User: The target is acylphosphatase, a bacterial protein, and the binder is a 79-residue minibinder.
Target sequence: MAADRAATHLILHGRVQGVFYRDWTVETARGLGLTGWVRNLPNGTVEAQLEGDEGAVAQMIEEMRDGPPRASVDRIERRDTEPQGFDSFARR
Starting binder sequence: SAARERAQRRIDRLLRRMGIEPGSPEQDEAFVLLDAAIESLADQERIVDRLERLPSLNERRSTPAEAVRDLARALRALQ

Predicted structure:
């Protein structure tokens, strides 16, 4: 239980920029008690780092498959990482 | 969230009033501009309030491209 912190790096593909995805991500991740960050990449994708309870990370990823109403997520690249110890969740 | 969905519907209505149709390339361009300017739900509500009060954005523009340019100009002025 105490060792169940998860850290995951994501790249999201699809119609994920210009649809308020980052703002939605910050709001949703904070609601799940997660820390980390989200940003737009120049190639049109969204990049995120999620850290926190393993169950909350899993739930967040499922929420991100839907995203905000105008988003269309085609694929999520996921790579588990070592936790970096962020104290908040914010846009970069 | 219901508040976010309400704010989004206001944006949709504003864009249609300006002559930007759903599904158009100009809608995509407008959302890119808005997404860059809006960092939170509070920002979204504040910016939409300000845009709805601008006379130049309360009427259909001559072309959808003109509407996007007018939106960009208005967003810049609100900075």
């Amino acid at each position: 239980m105490a060792a169940d912190r998860a850290a995951t790096h994501l790249i999201l593909h699809g119609r994920v920029q210009g649809v308020f995805y980052r703002d939605w991500t910050v709001e949703t991740a904070r609601g799940l008690g997660l820390t980390g960050w989200v940003r737009n990449l120049p190639n049109g994708t969204v990049e995120a780092q999620l850290e926190g309870d393993e169950g909350a990370v899993a739930q967040m990823i499922e929420e991100m498959r839907d995203g905000p109403p105008r988003a269309s997520v085609d694929r999520i690249e996921r790579r588990d990482t070592e936790p970096q110890g962020f104290d908040s969740f914010a846009r970069r | 969230s219901a508040a976010r969905e309400r704010a989004q519907r206001r944006i949709d209505r504003l864009l249609r009033r300006m002559g930007i149709e759903p599904g158009s390339p100009e809608q995509d361009e407008a959302f890119v501009l808005l997404d860059a300017a809006i960092e939170s739900l509070a920002d979204q509500e504040r910016i939409v309030d300000r845009l709805e009060r601008l006379p130049s954005l309360n009427e259909r523009r001559s072309t959808p491209a003109e509407a996007v340019r007018d939106l960009a100009r208005a967003l810049r002025a609100l900075q």
Every structure and every binding effect discussed here is a computer prediction, not a measurement. The first mutant carries two edits, E39F and S40V. What do the old residues do, and how does it fare?

Advisor: Both sit in the loop before the binder's third helix. Glu39 lies against the target's Arg91, while Ser40 only grazes the target's Asp23. The pair is predicted to be deleterious, so the starting design remains the baseline. The model gives no reliable placement for either new side chain, so new contacts can't be described. One plausible factor is that Phe39 removes a negative charge beside a positive arginine, but the edits were made together and their effects can't be separated.

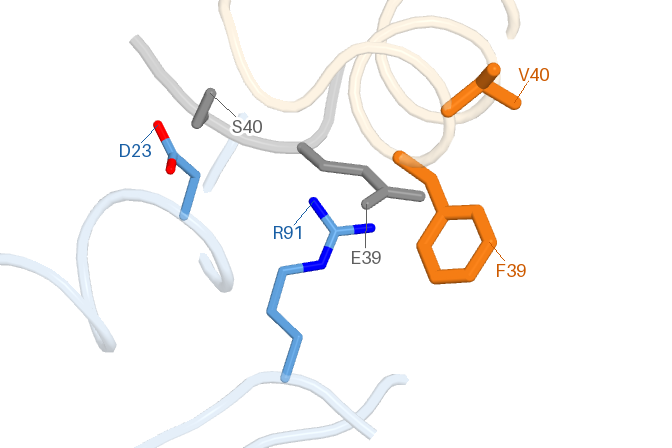
Close-up of E39F and S40V laid onto the earlier design's pose, with old side chains in gray, new ones in orange and the target's Asp23 and Arg91 in blue. These views use one predicted model apiece and draw its polar contacts as dashes; only those that persist from model to model count as bonds in the text.

User: Next is Q8Y, in the first helix. What does Gln8 touch?

Advisor: Very little: it makes slight contact with the target's Phe20 and Arg70. The edit is predicted to be beneficial, and Tyr8 joins the baseline. The new side chain rests firmly against the target's Phe20 and Pro69. A likely reason is that a large aromatic ring covers these nonpolar surfaces better than glutamine does.

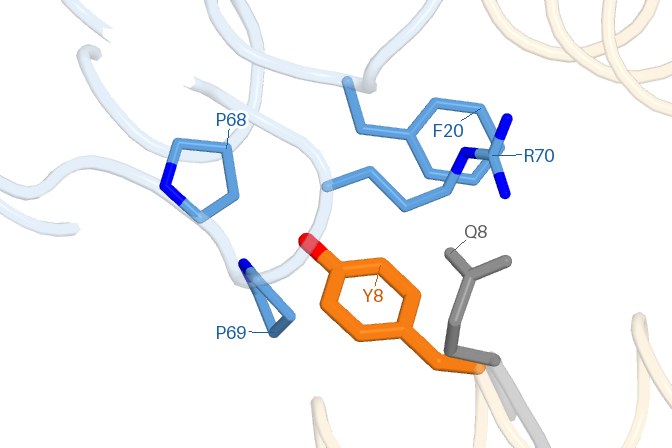
Close-up of Q8Y beside the target's Phe20, Pro68, Pro69 and Arg70.

User: Now a double mutant, V32A in helix 2 with Q44L in helix 3. Val32 just reaches the target's Gly18, and Gln44 has light contact with the target's Phe20 and Asp23. Does shrinking one and greasing the other pay?

Advisor: Together they come out ahead in the prediction, and both are carried forward. Ala32 still only brushes Gly18, whereas Leu44 now packs against Phe20. Elsewhere, the binder's Ile38 gains contact with the target's Asp23, and Glu39 loosens its hold on Arg91. The nonpolar match between Leu44 and Phe20 may contribute, but this mutant alone can't divide the credit.

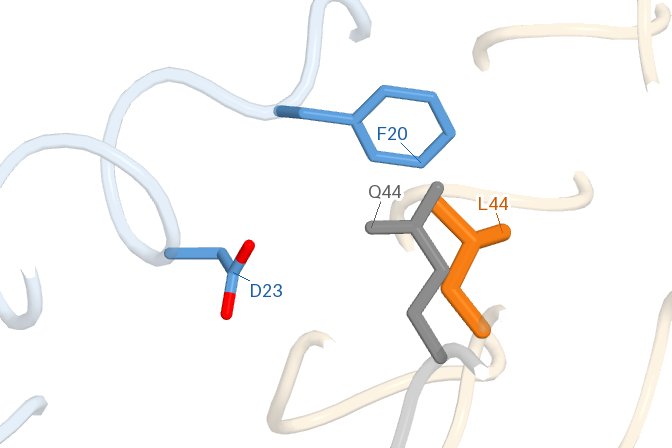
Close-up of Q44L, from the mutant that also carries V32A, near the target's Phe20 and Asp23.

User: Then E39D, which keeps the charge but shortens the side chain. Glu39 now has only light contact with the target's Asp23 and Arg91.

Advisor: This one is predicted to be neutral, and the baseline keeps Glu39. That is surprising on contacts alone, because Asp39 is modelled in salt bridges with both Arg22 and Arg91 of the target. The contacts don't explain why these bring no predicted gain.

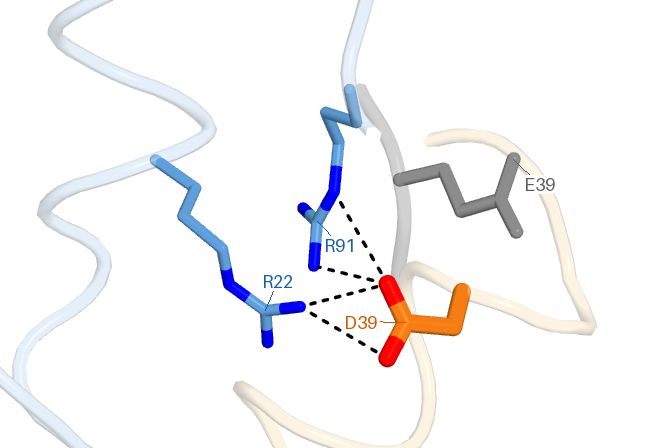
Close-up of E39D near the target's Arg22 and Arg91, with the old binder laid onto the new pose.

User: What about R4F in helix 1? Arg4 forms salt bridges with the target's Asp23 and Glu27 and also lies against Asp23 and Trp24. Can a phenylalanine replace all that?

Advisor: In the prediction, yes: R4F is beneficial and enters the baseline. Phe4 gives up the salt bridges but packs across the target's Phe20, Asp23, Trp24 and Glu27. Around it, the side chain of Tyr8 gains a hydrogen bond to the backbone of Val19 and contact with Arg70. There are losses too: the binder's Asp35 no longer bonds to Gly18's backbone and now sits near the like-charged Asp23, and Leu41's backbone hydrogen bond to Asp23 disappears. Aromatic packing against Phe20 and Trp24 may outweigh the lost charge pairing.

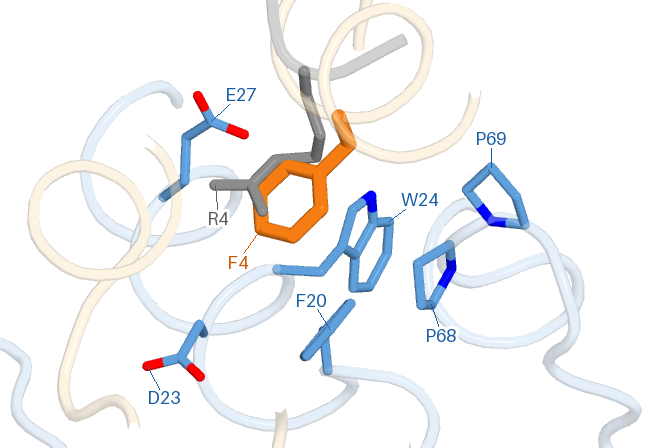
Close-up of R4F among the target's Phe20, Asp23, Trp24, Glu27, Pro68 and Pro69.

User: The next mutant combines Y8F with D28E. What is at stake?

Advisor: Tyr8 packs on the target's Phe20, Pro69 and Arg70, and its side chain hydrogen-bonds to the backbone of Val19 and Pro69. Asp28, in helix 2, forms salt bridges with the target's Arg15 and Arg70. The combination is predicted to be strongly deleterious and is dropped. Phe8 keeps its packing on Phe20 and Pro69 but has no hydroxyl for those hydrogen bonds, and Glu28 keeps only the bridge to Arg15. Either loss could matter, and this mutant doesn't say which weighs more. Asp35 regains its bond to Gly18's backbone, evidently without rescuing the result.

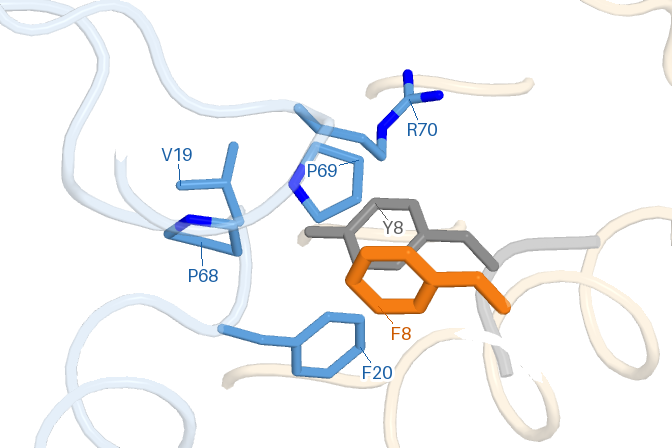
Close-up of Y8F, from the mutant that also carries D28E, near the target's Val19, Phe20, Pro68, Pro69 and Arg70.

User: F31Y adds a hydroxyl in helix 2, where Phe31 packs on the target's Phe20 and Arg70. Is that harmful as well?

Advisor: No, it is predicted to be helpful, and Tyr31 becomes part of the baseline. The listed contacts are unchanged: the new ring still packs on Phe20 and Arg70. They therefore don't explain the gain, though a polar hydroxyl may be comfortable near a charged arginine.

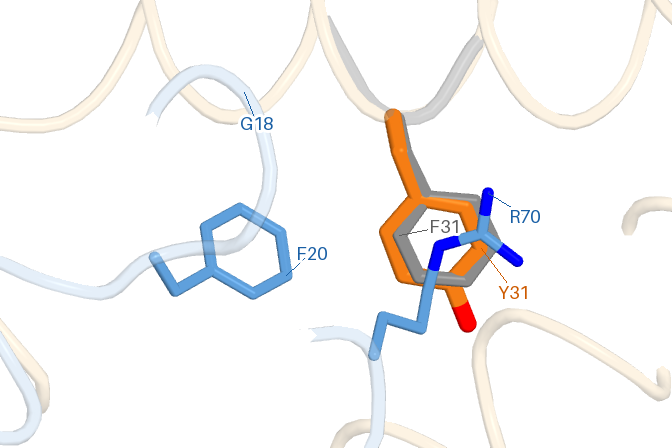
Close-up of F31Y near the target's Gly18, Phe20 and Arg70.

User: L41P is next, at the start of helix 3. Leu41 has only slight contact with the target's Asp23 and Glu27.

Advisor: Even so, the edit is predicted to be very harmful, and Leu41 stays. Pro41 actually touches more of the target, packing on Asp23, Val26 and Glu27. Since contact isn't what is missing, the trouble may be in the binder itself: proline restricts the backbone, which could disturb this stretch.

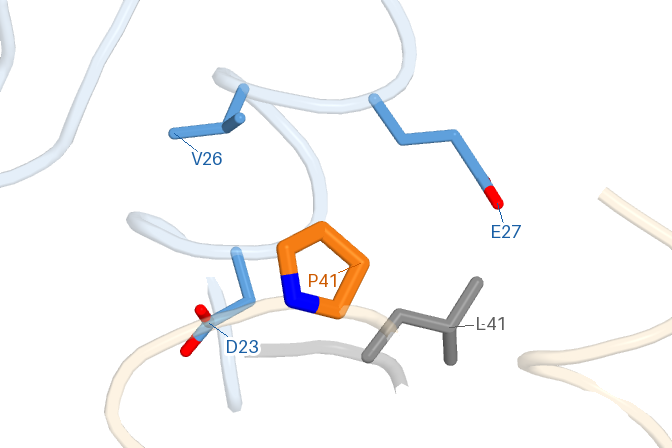
Close-up of L41P near the target's Asp23, Val26 and Glu27.

User: And I38S, in the loop? Ile38 packs on the target's Phe20 and Asp23, and its backbone hydrogen-bonds to Arg91.

Advisor: It comes out behind in the prediction, so the baseline is unchanged. Ser38 keeps the backbone bond to Arg91 and gains a hydrogen bond to Asp23, but its packing on Phe20 is gone. Ser1 also loses its hydrogen bond to the target's Glu27. A small polar side chain probably can't replace isoleucine's nonpolar cover over Phe20.

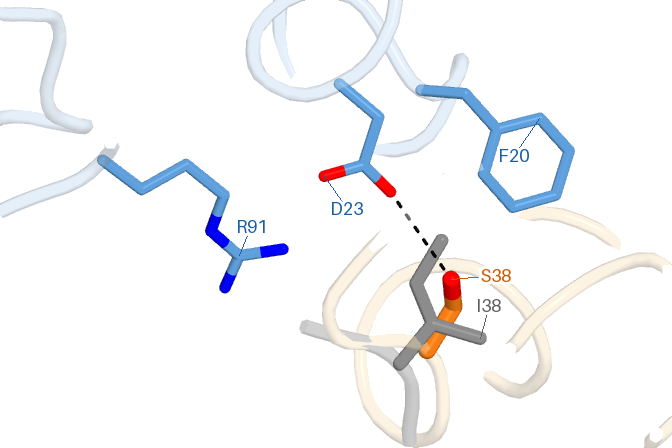
Close-up of I38S near the target's Phe20, Asp23 and Arg91.

User: E5R reverses a charge in helix 1, where Glu5 just grazes the target's Pro69. Does the sign matter?

Advisor: Apparently not: the edit is predicted to be neutral, and Glu5 is kept. Arg5 grazes Pro69 in the same way. With so little contact and no charged partner listed, a change of sign may simply have little to act on.

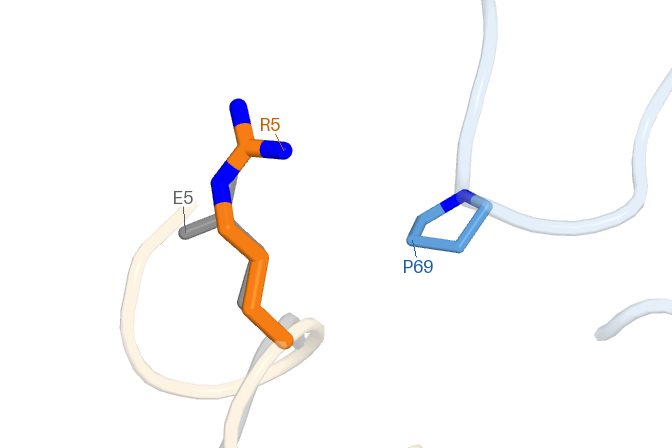
Close-up of E5R near the target's Pro69.

User: Now A3Y together with L41K. Ala3 has slight contact with the target's Glu27, and Leu41 with Asp23 and Glu27. Could a lysine near two acids help?

Advisor: The pair is predicted to be strongly deleterious and goes no further. Tyr3 touches Glu27 no better than alanine did, and Lys41 isn't modelled with either acid, only lightly against Arg91, which carries the same charge. Ser1's hydrogen bond to Glu27, Phe4's packing on Glu27 and Asp35's bond to Phe20's backbone are all lost. The pose seems disturbed beyond the edited sites, but which edit is responsible remains open.

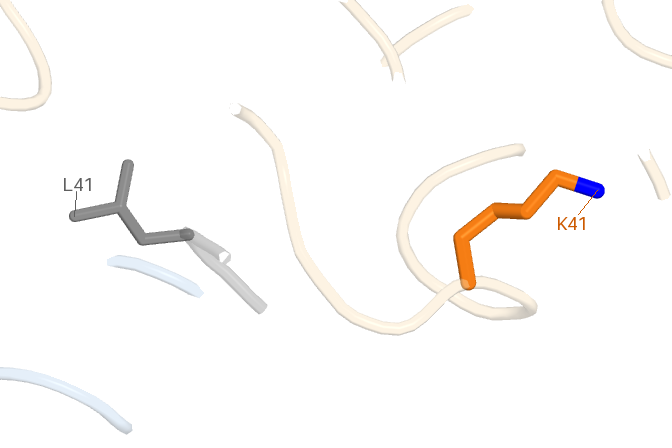
Close-up of L41K, from the mutant that also carries A3Y, with the old binder laid onto the new pose and no target residue close enough to be drawn.

User: The next mutant edits two acids in helix 2, D28I and D35E. What do they hold?

Advisor: Asp28 has salt bridges with the target's Arg15 and Arg70. Asp35 has one with Arg22, packs on Gly18 and Phe20, and bonds through its side chain to Phe20's backbone, although it also sits near the like-charged Asp23. Changing both is predicted to be highly deleterious, so both aspartates remain. Glu35 keeps its salt bridge and packing and even adds hydrogen bonds, to Gly18's backbone and, from its own backbone, to Arg91. Ile28 merely brushes Arg15. Gln27 lets go of Arg70, and Ser40's backbone bond to Asp23 is lost, while Asp12 picks up a salt bridge with Arg70. Losing the charge at 28 is a plausible cause, but the edits weren't separated.

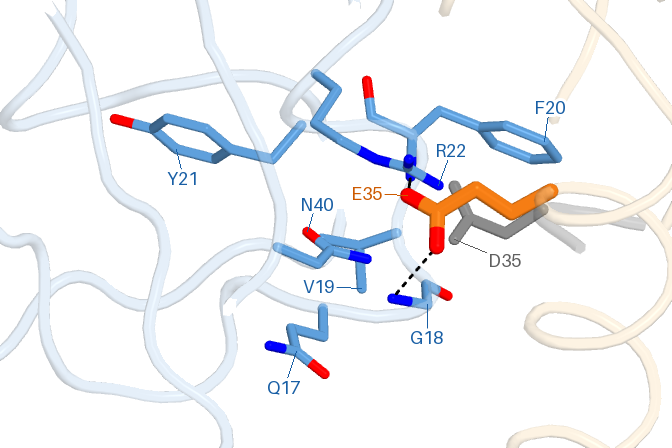
Close-up of D35E, from the mutant that also carries D28I, near the target's Gln17, Gly18, Val19, Phe20, Tyr21, Arg22 and Asn40.

User: E39D again, now that the baseline has Phe4 and Tyr31. Glu39 still has light contact with the target's Asp23 and Arg91. Is it neutral this time too?

Advisor: This time it is predicted to be deleterious, and Glu39 stays. Asp39 forms a salt bridge with Arg91, but the one with Arg22 seen earlier is absent. That difference may be relevant, though the contacts don't really account for a loss.

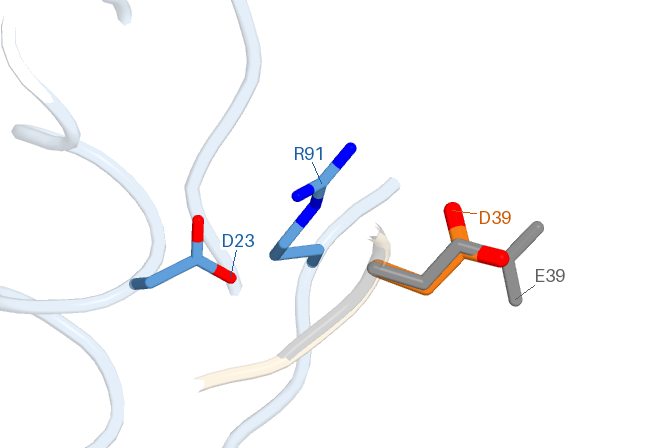
Close-up of E39D in the later baseline, near the target's Asp23 and Arg91.

User: A32V puts the original valine back in helix 2. Ala32 only grazes the target's Gly18, so does it matter?

Advisor: It is predicted to be harmful, and alanine is retained. Val32 grazes Gly18 just as alanine does, but Ser1's hydrogen bond to Glu27 drops out. Perhaps the bulkier side chain fits this spot less easily. The result favors alanine here, at least in the present baseline.

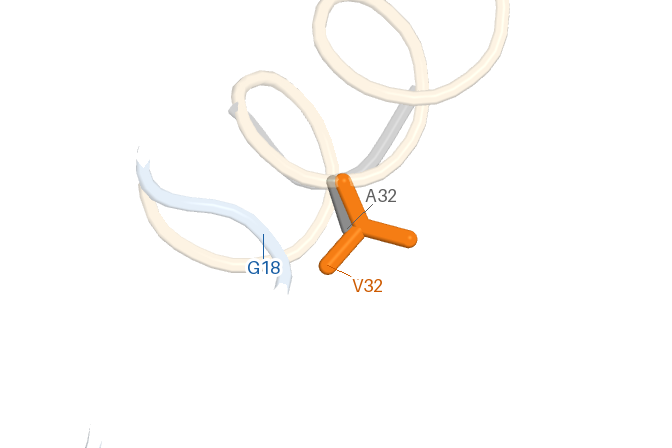
Close-up of A32V near the target's Gly18.

User: F4Y, then. Phe4 packs on the target's Phe20, Asp23, Trp24 and Glu27. A hydroxyl looked fine at position 31, so how about here?

Advisor: Here it is predicted to be strongly deleterious, and Phe4 is kept. Tyr4 packs on Phe20, Trp24 and Pro69 and bonds to Trp24's backbone, but it leaves Asp23 and Glu27. Ser1 loses its bond to Glu27 and Gln27 its contacts with Arg70, while Glu5 gains packing on Pro69 and Asp12 a salt bridge with Arg70. The added polar group may shift the ring out of a good nonpolar fit.

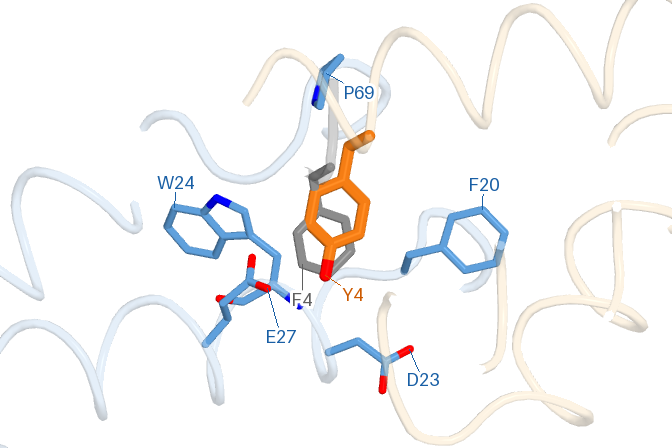
Close-up of F4Y near the target's Phe20, Asp23, Trp24, Glu27 and Pro69.

User: Next, E39D and L41P are combined. Glu39 lightly touches the target's Asp23 and Arg91, and Leu41 touches Asp23 and Glu27.

Advisor: The double mutant falls far behind in the prediction and is set aside. Asp39 has the same light contacts as glutamate and no salt bridge, while Pro41 again packs on Asp23, Val26 and Glu27. Proline's strain on the backbone may again be the main cost, since L41P alone had a similarly large penalty.

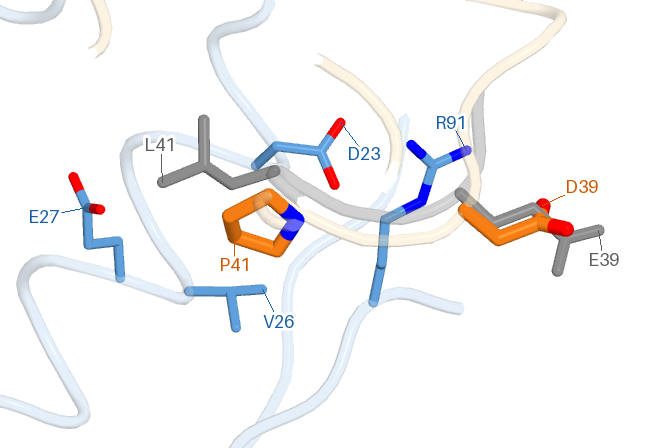
Close-up of E39D and L41P near the target's Asp23, Val26, Glu27 and Arg91.

User: E45R flips a charge in helix 3. Does Glu45 touch anything?

Advisor: It has no steady contact with the target, and neither does Arg45. The edit is predicted to be neutral, and Glu45 remains. Ile38 does lose its packing on Asp23, but with no visible effect on the outcome. A side chain this detached probably has little direct influence.

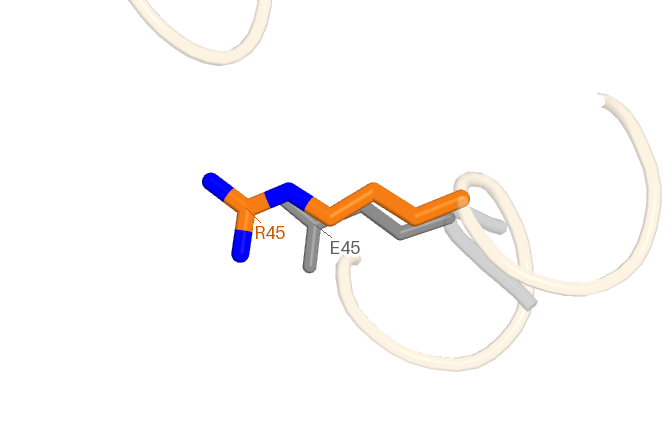
Close-up of E45R, with no target residue close enough to be drawn.

User: E5M tests a nonpolar side chain where Glu5 grazes the target's Pro69.

Advisor: It is predicted to be deleterious, and glutamate stays. Met5 does pack on Pro69, so added contact doesn't translate into a predicted gain. The contacts don't say why, but the site may be exposed enough to prefer a charged residue, which would also fit the neutral result for arginine.

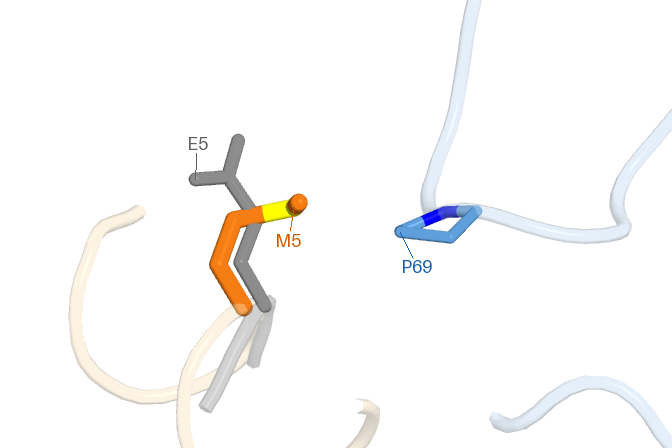
Close-up of E5M near the target's Pro69.

User: And I11R, in helix 1, where Ile11 packs on the target's Phe20?

Advisor: The edit is predicted to be severely harmful, and Ile11 is kept. The model gives no dependable position for Arg11. A charged side chain is probably a poor replacement for a nonpolar one against Phe20.

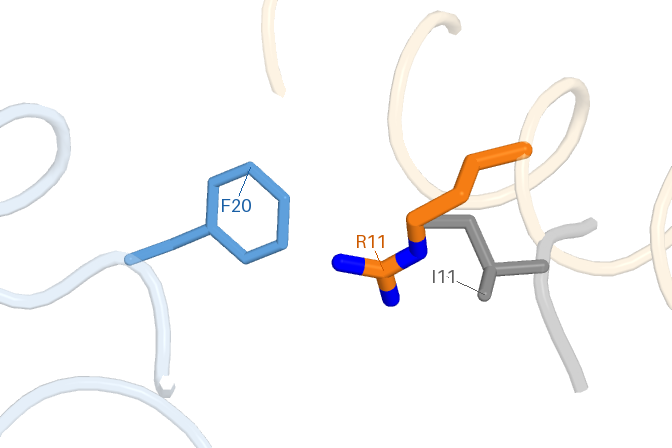
Close-up of I11R near the target's Phe20.

User: Which design is best after all of these, and how does it compare with the start?

Advisor: It is the baseline carrying R4F, Q8Y, F31Y, V32A and Q44L, predicted to be far better than the starting design.
Final binder sequence: SAAFERAYRRIDRLLRRMGIEPGSPEQDEAYALLDAAIESLADLERIVDRLERLPSLNERRSTPAEAVRDLARALRALQ

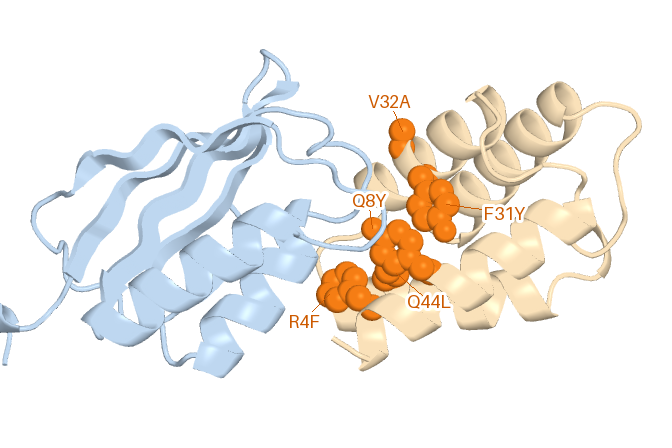
The whole final complex, with the target in pale blue, the binder in pale orange and the side chains that differ from the start as orange spheres.

User: So what does this target want from a binder?

Advisor: The predictions favor nonpolar cover centered on the target's Phe20. Position 4 favors phenylalanine over both arginine and tyrosine. Positions 11 and 38 favor isoleucine over the polar replacements tried. Leu44 packs on Phe20 too, but arrived together with V32A, so its own share is uncertain. Leu34 also packs there and was never varied.

Tyrosine suits two places: position 8, where it beats glutamine and can bond to the target's backbone, and position 31, where it beats phenylalanine. The loss with Y8F came alongside D28E, so the value of Tyr8's hydroxyl is likely rather than shown.

Around this core, the target's arginines invite acids: Asp28 faces Arg15 and Arg70, and Asp35 faces Arg22. Keeping both is the cautious choice, though each was changed only alongside another edit. Glu39 is also best left alone, since aspartate there ranged from neutral to deleterious despite new salt bridges.

Position 32 favors small alanine over valine. Proline at 41 is to be avoided, and lysine there looks risky, though it was tried only with A3Y. Reversing the charge at 5 or 45 changes little, but methionine at 5 is unfavorable. More contact with the target, then, isn't by itself a reliable sign of a better predicted binder.